The site on this thioesterase domain-containing protein from Betaproteobacteria poses a mixed chemical problem. Its strands expose aliphatic and aromatic side chains among charged ones, and the adjoining loops are mostly acidic with a lysine in their midst. A binder has to cover the greasy part while giving the polar groups something in exchange for the water they lose.

Target sequence: MKHLQAELAQPKQDFFGTHIPLMQHLGLQTVSSTEQEVITFLPWQACNANSRADVHGGTLMAILDFTLSAAARAQRPGSGMATIDMNSQFLLPARGDVWFKAQCLYLEGDTAYCEGGGYDEKERLLVKAAATFRVVRGS

Starting antibody Fv: VH: QVQLVQSGAEVKKPGASVKVSCKAFGYNFTIFAIHWVRQAPGQGLEWVGWISHNGRETNYAQKFQGRVTMTRDTSISTAYMELSRLRSDDTAVYYCARLIPADPFLDIWGQGTMVTVSS VL: DIQMTQSPSSVSASVGDRVTIACRASESIDNKLNWYQQRPGKAPQLLIYAASTLQSGVPSRFSGSGSGTDFTLTINSLQPEDFATYYCQQSYGLPYTFGGGTKLEIK

Here is the predicted structure of the unmutated complex.
Amino acid sequence: MKHLQAELAQPKQDFFGTHIPLMQHLGLQTVSSTEQEVITFLPWQACNANSRADVHGGTLMAILDFTLSAAARAQRPGSGMATIDMNSQFLLPARGDVWFKAQCLYLEGDTAYCEGGGYDEKERLLVKAAATFRVVRGS
Amino acid sequence: QVQLVQSGAEVKKPGASVKVSCKAFGYNFTIFAIHWVRQAPGQGLEWVGWISHNGRETNYAQKFQGRVTMTRDTSISTAYMELSRLRSDDTAVYYCARLIPADPFLDIWGQGTMVTVSS
Amino acid sequence: DIQMTQSPSSVSASVGDRVTIACRASESIDNKLNWYQQRPGKAPQLLIYAASTLQSGVPSRFSGSGSGTDFTLTINSLQPEDFATYYCQQSYGLPYTFGGGTKLEIK
């Protein structure tokens, strides 16, 4: 209860114009968002690690879901995105800080397709993802 | 108004050292690596080295190995390049630049610092 | 080290002309090639990254193409402000290396 209450009392963070409690909890930092690409950054933290001290695969997937959806939202500012599907491939261990990049490759009507990945400081591809989103009306 | 602002011009004698500063504004300095590139008068661009986003890793071009040290101070959002045992052929404009990862490129450059080495 | 060969070393052209600058890598660098513009007395500025992606705010008269070892920067409808030196640069591996530059002079 005390841990949950402390988290709820934290100041809100903005993630490309939107408050996302999960991204704040995971420690994500936004870097840039353009129509061509979105970049985010996840500093390594023990609370996001697996038993080997690598960044947990679930954490990487959560950040990729946000980062890919942000790439779609950059094509339709003011819209929200609901994930239809996402797949990921884990290629190398994420042993430290991770940079994520995503691009919206296709947007027709209310459907967006995005691809992206996570990279280490040596530019090695650690994880890649592709996802489809439904464009929804913004609040 | 993302920018990198460098320290002013320096005139040094052979054998001395110079320390150039590069202060970041308008972005989170702790996320991005800093690269250093120099340009001798009338010449092209030459890569000197880089320091990682957290300062734990550096890499220097072979010709500068043993003479250059790159550091950063996150509390004041500033990167430094120190070049020792200066020679006349070290006379150049020294630039710092921010690396954008994934498809690496140098998107924001400092204004440059002229270092003149003369006897 | 990956060597970058840039040609021509200089070109003289008129406003409105189309100019093409070539850059060749000594080994494959995939699409990890960037183009920079340097006006006299100024720092370099990014024009193109990943071989063909225009940096935000760069006029559409600039375009890049190529992959592997052979790359091209094209400037359509040359303008007076395009008088500058242009550099290619590979970011495939350290040390990063630059082409020798192409000085563009407006007639």
């Amino acid at each position: 209860m005390k841990h949950l209450q402390a988290e709820l009392a934290q100041p809100k963070q903005d993630f490309f114009g939107t408050h996302i409690p999960l991204m704040q909890h995971l420690g994500l930092q936004t870097v840039s968002s353009t129509e061509q690409e979105v970049i985010t950054f996840l500093p390594w933290q023990a609370c996001n690690a697996n038993s080997r001290a690598d960044v947990h695969g679930g954490t990487l997937m959560a950040i990729l879901d946000f980062t890919l959806s942000a790439a779609a939202r950059a094509q339709r500012p003011g819209s929200g995105m609901a994930t239809i599907d996402m797949n990921s491939q884990f290629l190398l261990p994420a042993r430290g800080d991770v940079w994520f990049k995503a691009q919206c490759l296709y947007l027709e009507g209310d459907t967006a397709y995005c691809e992206g990945g996570g990279y280490d400081e040596k530019e090695r591809l650690l994880v890649k993802a592709a996802a489809t989103f439904r464009v929804v009306r913004g609040s | 108004q993302v920018q990198l602002v460098q320290s002013g011009a320096e005139v040094k004698k052979p054998g001395a050292s110079v320390k150039v500063s590069c202060k970041a504004f308008g972005y989170n300095f702790t996320i991005f690596a800093i690269h250093w590139v120099r340009q001798a008068p009338g010449q092209g661009l030459e890569w000197v080295g880089w320091i990682s986003h957290n300062g734990r890793e550096t890499n220097y071009a072979q010709k500068f190995q043993g003479r250059v040290t790159m550091t950063r101070d996150t509390s004041i959002s500033t990167a430094y390049m120190e070049l020792s045992r200066l020679r006349s052929d070290d006379t150049a404009v020294y630039y710092c630049a921010r690396l954008i990862p994934a498809d690496p490129f140098l998107d924001i450059w400092g204004q440059g610092t002229m270092v003149t080495v003369s006897s | 080290d990956i060597q970058m060969t840039q040609s021509p070393s200089s070109v003289s052209a008129s406003v409105g002309d189309r100019v093409t600058i070539a850059c060749r890598a000594s080994e494959s660098i995939d699409n990890k090639l960037n183009w920079y513009q340097q006006r006299p007395g100024k720092a370099p500025q990014l024009l193109i990254y990943a071989a063909s992606t225009l940096q935000s705010g760069v006029p559409s008269r600039f375009s890049g193409s190529g992959s592997g070892t052979d790359f091209t920067l094209t400037i359509n409808s040359l303008q007076p402000e395009d008088f500058a030196t242009y550099y290619c640069q590979q970011s495939y591996g350290l040390p990063y290396t630059f082409g020798g530059g192409t000085k563009l002079e407006i007639k």

Every structure and binding outcome here comes from computation, not from experiment. Residues are numbered sequentially along each chain, with antibody positions marked heavy or light.

At the start, heavy I31, F32, H53 and P101 covered a patch formed by target V31, F41 and W99. Heavy N28 hydrogen-bonded to target Q29, and heavy D103 formed a salt bridge with target K101. Each variant was built on and compared with the template, meaning the best design up to that point.

## Heavy L99->R

The heavy L99->R variant, in CDR-H3, ranked better than the starting design. Leucine had only grazed target E123 and had nothing to offer a carboxylate. Arginine formed a salt bridge with E123 and donated a hydrogen bond to the backbone of target E121. A long, cationic donor complements this acidic loop, which probably explains the gain. This variant became the template.

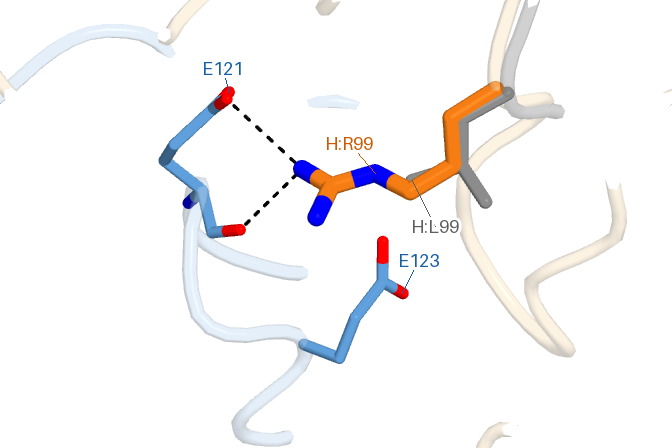
Heavy L99->R is shown with target E121 and E123, with the old side chain gray, the new one orange and target residues blue. Throughout, dashed lines are the polar contacts of just the one model drawn; only those that persist from model to model count as bonds in the text.

## Heavy A102->Y

Heavy A102->Y, also in CDR-H3, gave a far poorer predicted binder and was not kept. Alanine had nestled against target K101 and Y119 while its backbone hydrogen-bonded to target K101 and E123. Tyrosine retained the packing, reached target I39 and hydrogen-bonded to target E37. However, the backbone bonds disappeared, as did the bond from light Y49 to E37. The ring seems to have made its new contacts by unseating the loop.

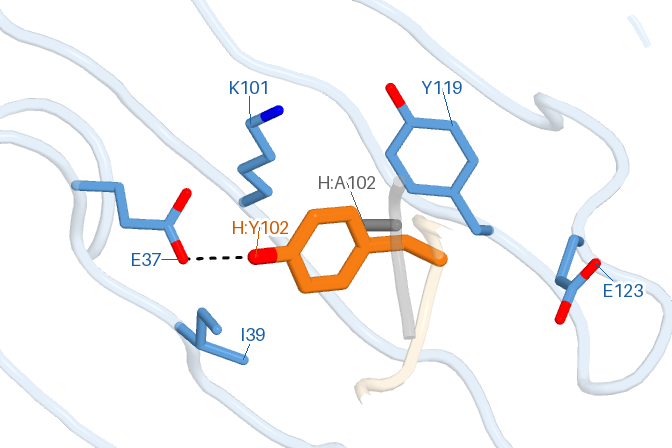
Heavy A102->Y is shown with target E37, I39, K101, Y119 and E123.

## Light I29->V

Light I29->V left the ranking about where it was. Neither residue at this CDR-L1 position made lasting contact with the target, so shortening the side chain by one carbon had little to act on. The template kept isoleucine.

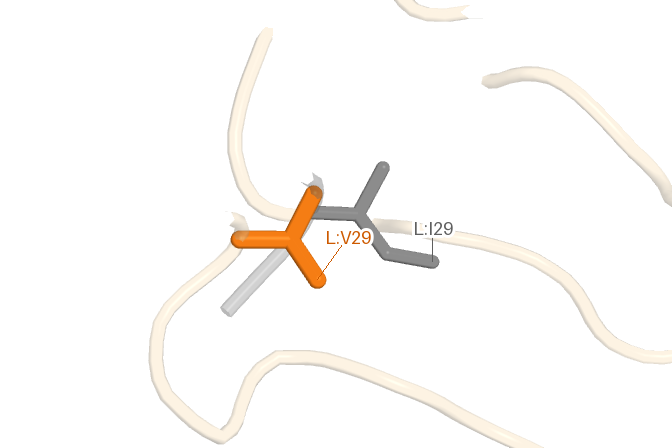
Light I29->V is shown with no target residue near enough to draw.

## Heavy A102->R

Heavy A102->R was predicted to destabilize the complex severely, and alanine stayed. The variant could not be placed reliably on the target, so there were no new contacts to compare with alanine's packing and backbone bonds. Arginine may simply be too large for this spot, and its charge could be a further burden beside target K101.

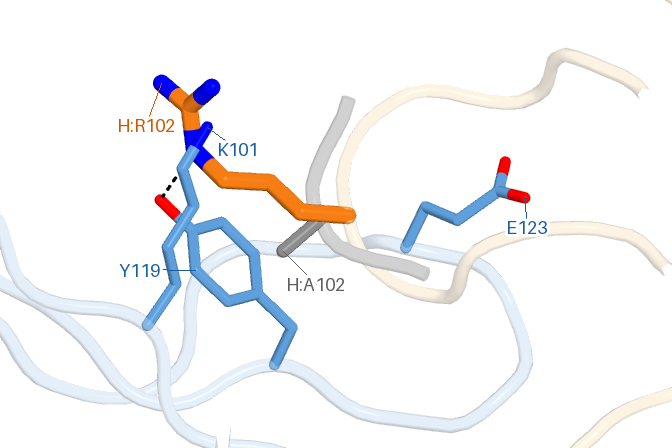
Heavy A102->R appears beside target K101, Y119 and E123.

## Heavy P104->L

By the score, heavy P104->L was about level with the template. Leucine lay against target E123, as proline had. Elsewhere, the hydrogen bonds from the heavy A102 backbone to E123 and from light Y49 to target E37 were lost, and heavy D103 came close to the like-charged E37. Those shifts look unfavorable, so the contacts do not readily explain the tie. Proline was retained.

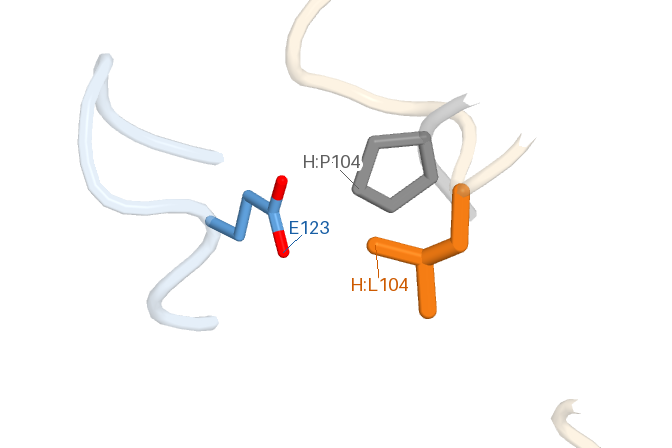
Heavy P104->L is drawn next to target E123.

## Heavy S52->Y

In CDR-H2, heavy S52->Y ranked far worse and was set aside. Serine had rested against target E121, whereas the tyrosine variant gave no dependable binding geometry. A small residue that already touches the target may leave no space for an aromatic ring, although crowding remains an inference here.

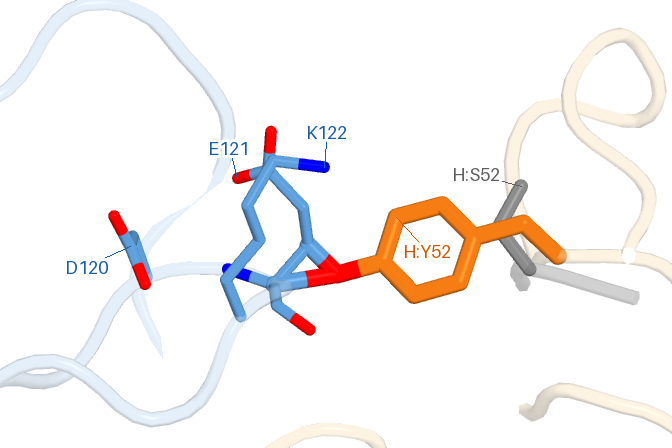
Heavy S52->Y is shown with target D120, E121 and K122.

## Heavy P101->I

Heavy P101->I was inferior by the score, so proline stayed. Isoleucine preserved the contact with target W99 and added one with target E121. Meanwhile, heavy A102 lost its backbone bond to target E123, and heavy D103 approached target E37. The same shifts had carried no evident cost with heavy P104->L, so they cannot be the whole explanation. Proline's ring restricts the backbone and may help shape CDR-H3 at this position.

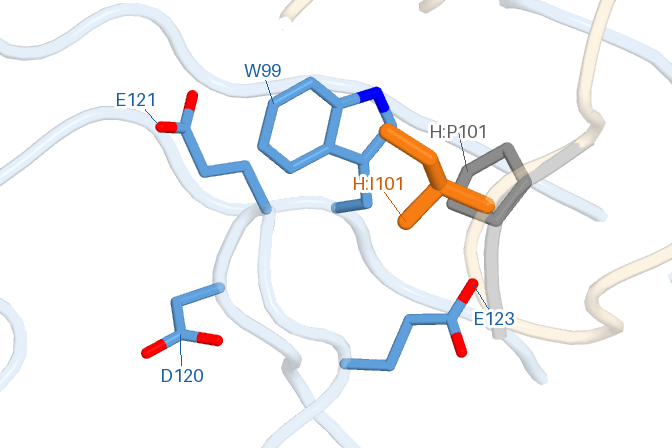
Heavy P101->I appears with target W99, D120, E121 and E123.

## Heavy S52->R

Heavy S52->R made a much poorer predicted binder and was dropped. Arginine kept serine's contact with target E121 and added a hydrogen bond to its backbone, while heavy I100 settled against target I39. But heavy R99 lost its own bond to the E121 backbone, heavy A102 lost its bond to target E123, and heavy D103 neared target E37.

Since tyrosine also fared badly, bulk is the likeliest common cause. A complementary charge apparently could not make up for disturbing the neighboring bonds.

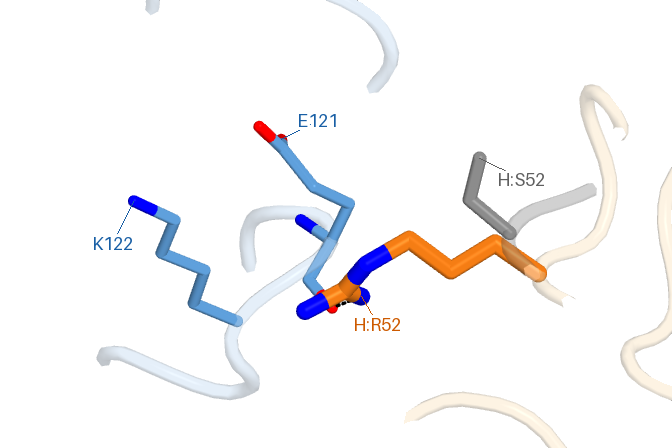
Heavy S52->R is drawn with target E121 and K122.

## Heavy I100->M

Heavy I100->M was predicted to stabilize the complex and joined heavy R99 in the template. Isoleucine had only brushed target I39, while methionine lightly touched target S32, I39 and E123. New packing also appeared between heavy D103 and target K101, and between light T53 and target Q36. With its own contacts so slight, the flexible, unbranched side chain may have helped mainly by letting the surrounding interface settle.

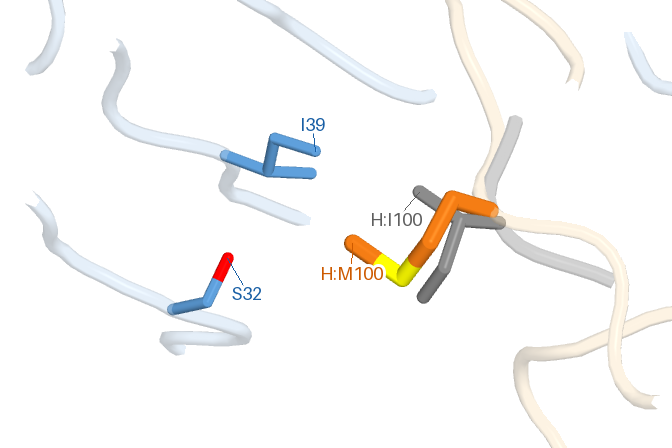
Heavy I100->M is shown near target S32 and I39.

## Heavy E57->Y

The heavy E57->Y variant was superior by the score and became the template. Glutamate at this CDR-H2 position had been in a conflicted spot, forming a salt bridge with target K122 while sitting close to the negative charge of target E121. Tyrosine packed against both, although heavy H53 lost its contact with E121.

Glutamate and lysine have methylene stretches on which a neutral ring can lie. That packing, together with relief from repulsion, plausibly outweighed the lost salt bridge.

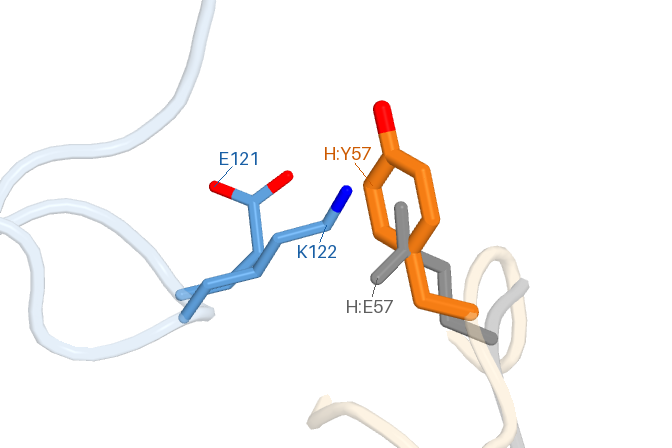
Heavy E57->Y appears alongside target E121 and K122.

## Light T53->R

Light T53->R, in CDR-L2, ranked about the same and was not carried forward. Threonine's packing against target Q36 gave way to a salt bridge with target E37 and a hydrogen bond to target Q103. Such interactions must repay the cost of shedding water and immobilizing a long side chain, and here they may only have broken even.

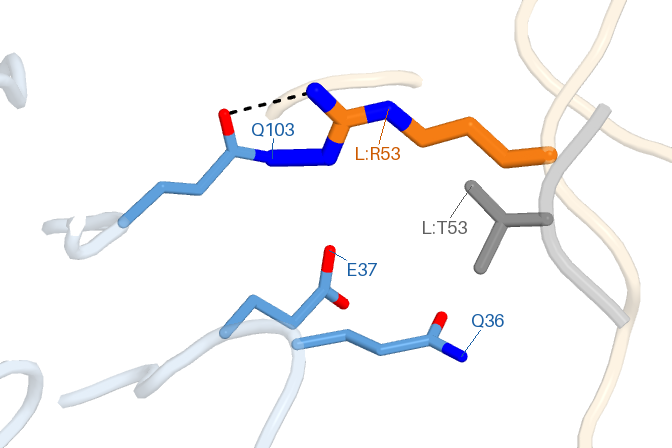
Light T53->R is shown with target Q36, E37 and Q103.

## Heavy D103->E

Predicted stability hardly changed with heavy D103->E. Both acids formed the salt bridge to target K101, and the longer glutamate also lay against that lysine. The charge pairing evidently tolerated either length, and the template kept aspartate.

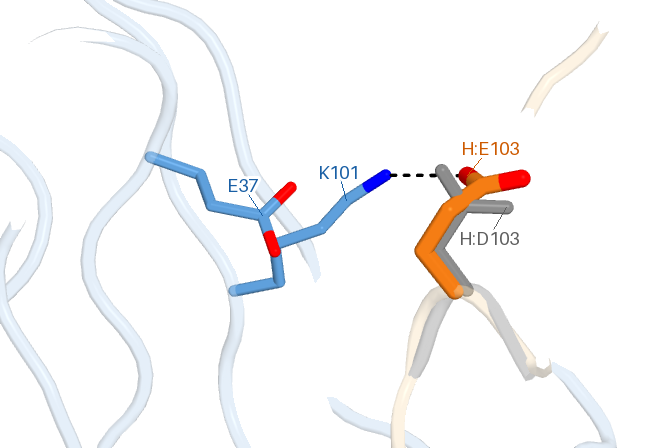
Heavy D103->E is drawn with target E37 and K101.

## Heavy A102->Y on the updated template

With heavy M100 and Y57 now present, heavy A102->Y again ranked far worse. Alanine had still been packing against target K101 and Y119, with its backbone bonded to target E123. This time the tyrosine variant yielded no trustworthy arrangement. The intervening mutations had apparently opened no extra room, and alanine remained.

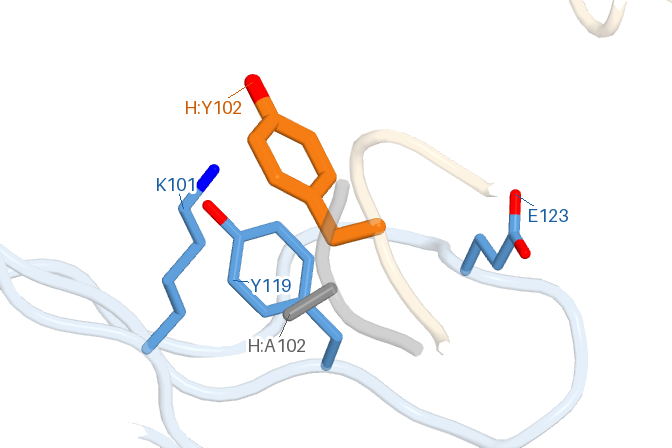
Heavy A102->Y appears with target K101, Y119 and E123.

## Heavy M100->L

Heavy M100->L produced a comparable predicted binder. Leucine replaced methionine's light touches with firmer packing on target I39. Heavy P101 gained contacts with target E121 and E123, and light Y96 hydrogen-bonded to E123. In exchange, heavy F32 lost its packing on target V31, heavy A102 lost its packing on target K101, and heavy R99 lost its bond to the E121 backbone. Gains and losses seem to have cancelled, and methionine stayed.

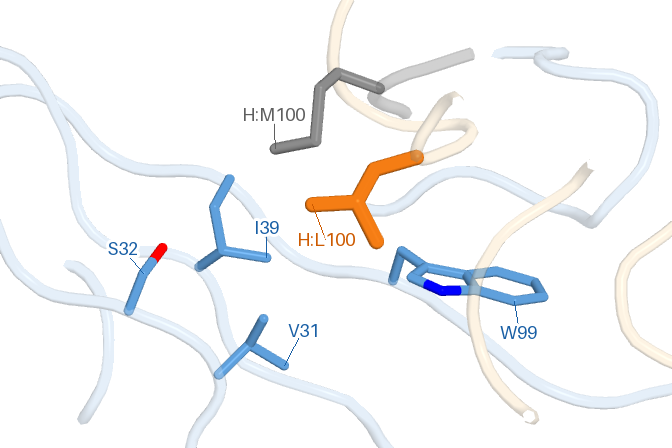
Heavy M100->L is shown with target V31, S32, I39 and W99.

## Heavy R99->A

Heavy R99->A was predicted to destabilize the complex greatly, so arginine was retained. Alanine made no persistent target contact, giving up the packing and salt bridge with target E123 and the bond to the backbone of target E121. The heavy A102 backbone bond to E123 went too. Together with the leucine comparison, this suggests that arginine's reach and charge anchor CDR-H3 to the acidic loop.

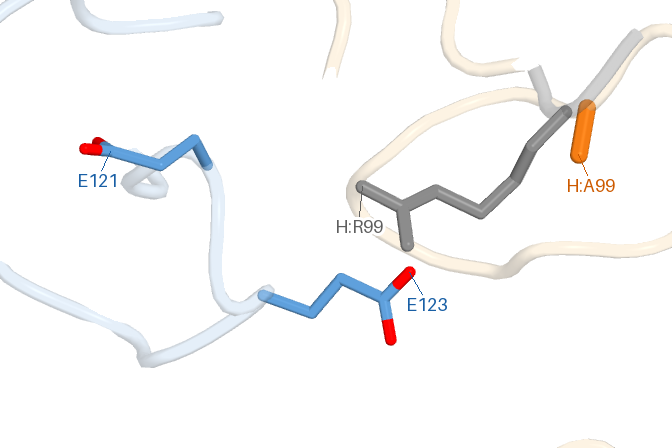
Heavy R99->A is drawn beside target E121 and E123.

## The resulting design and the target's preferences

The best design overall carried heavy E57->Y/L99->R/I100->M. It ranked far better than the start, and its interface was predicted with confidence.

Final sequence: VH: QVQLVQSGAEVKKPGASVKVSCKAFGYNFTIFAIHWVRQAPGQGLEWVGWISHNGRYTNYAQKFQGRVTMTRDTSISTAYMELSRLRSDDTAVYYCARRMPADPFLDIWGQGTMVTVSS VL: DIQMTQSPSSVSASVGDRVTIACRASESIDNKLNWYQQRPGKAPQLLIYAASTLQSGVPSRFSGSGSGTDFTLTINSLQPEDFATYYCQQSYGLPYTFGGGTKLEIK

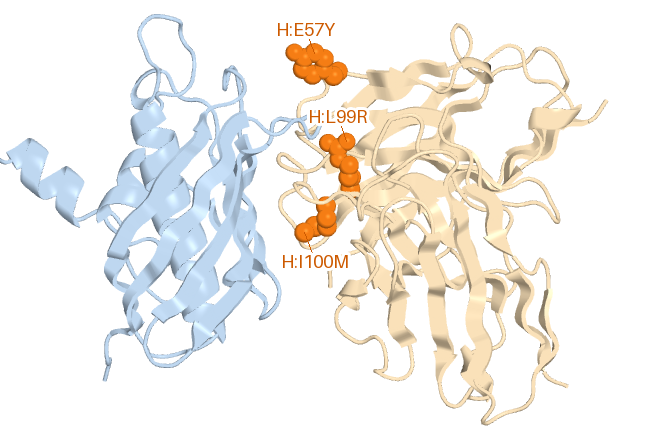
The whole final complex is shown with the target pale blue, the binder pale orange and the side chains that differ from the start as orange spheres.

The predictions favor an interface carried mostly by the heavy chain. They call for arginine at heavy 99 to engage target E121 and E123, and a neutral aromatic such as tyrosine at heavy 57 across target E121 and K122. Methionine or leucine suits heavy 100 near target I39, proline suits heavy 101 against target W99, and either acid serves at heavy 103 opposite target K101. Heavy N28, I31, F32 and H53 supplied further modelled contacts but were never varied.

The predictions also favor keeping heavy S52 and A102 small. The main things to avoid are bulky side chains at those positions, even ones that offer a new hydrogen bond, and the loss of the arginine that holds the acidic loop.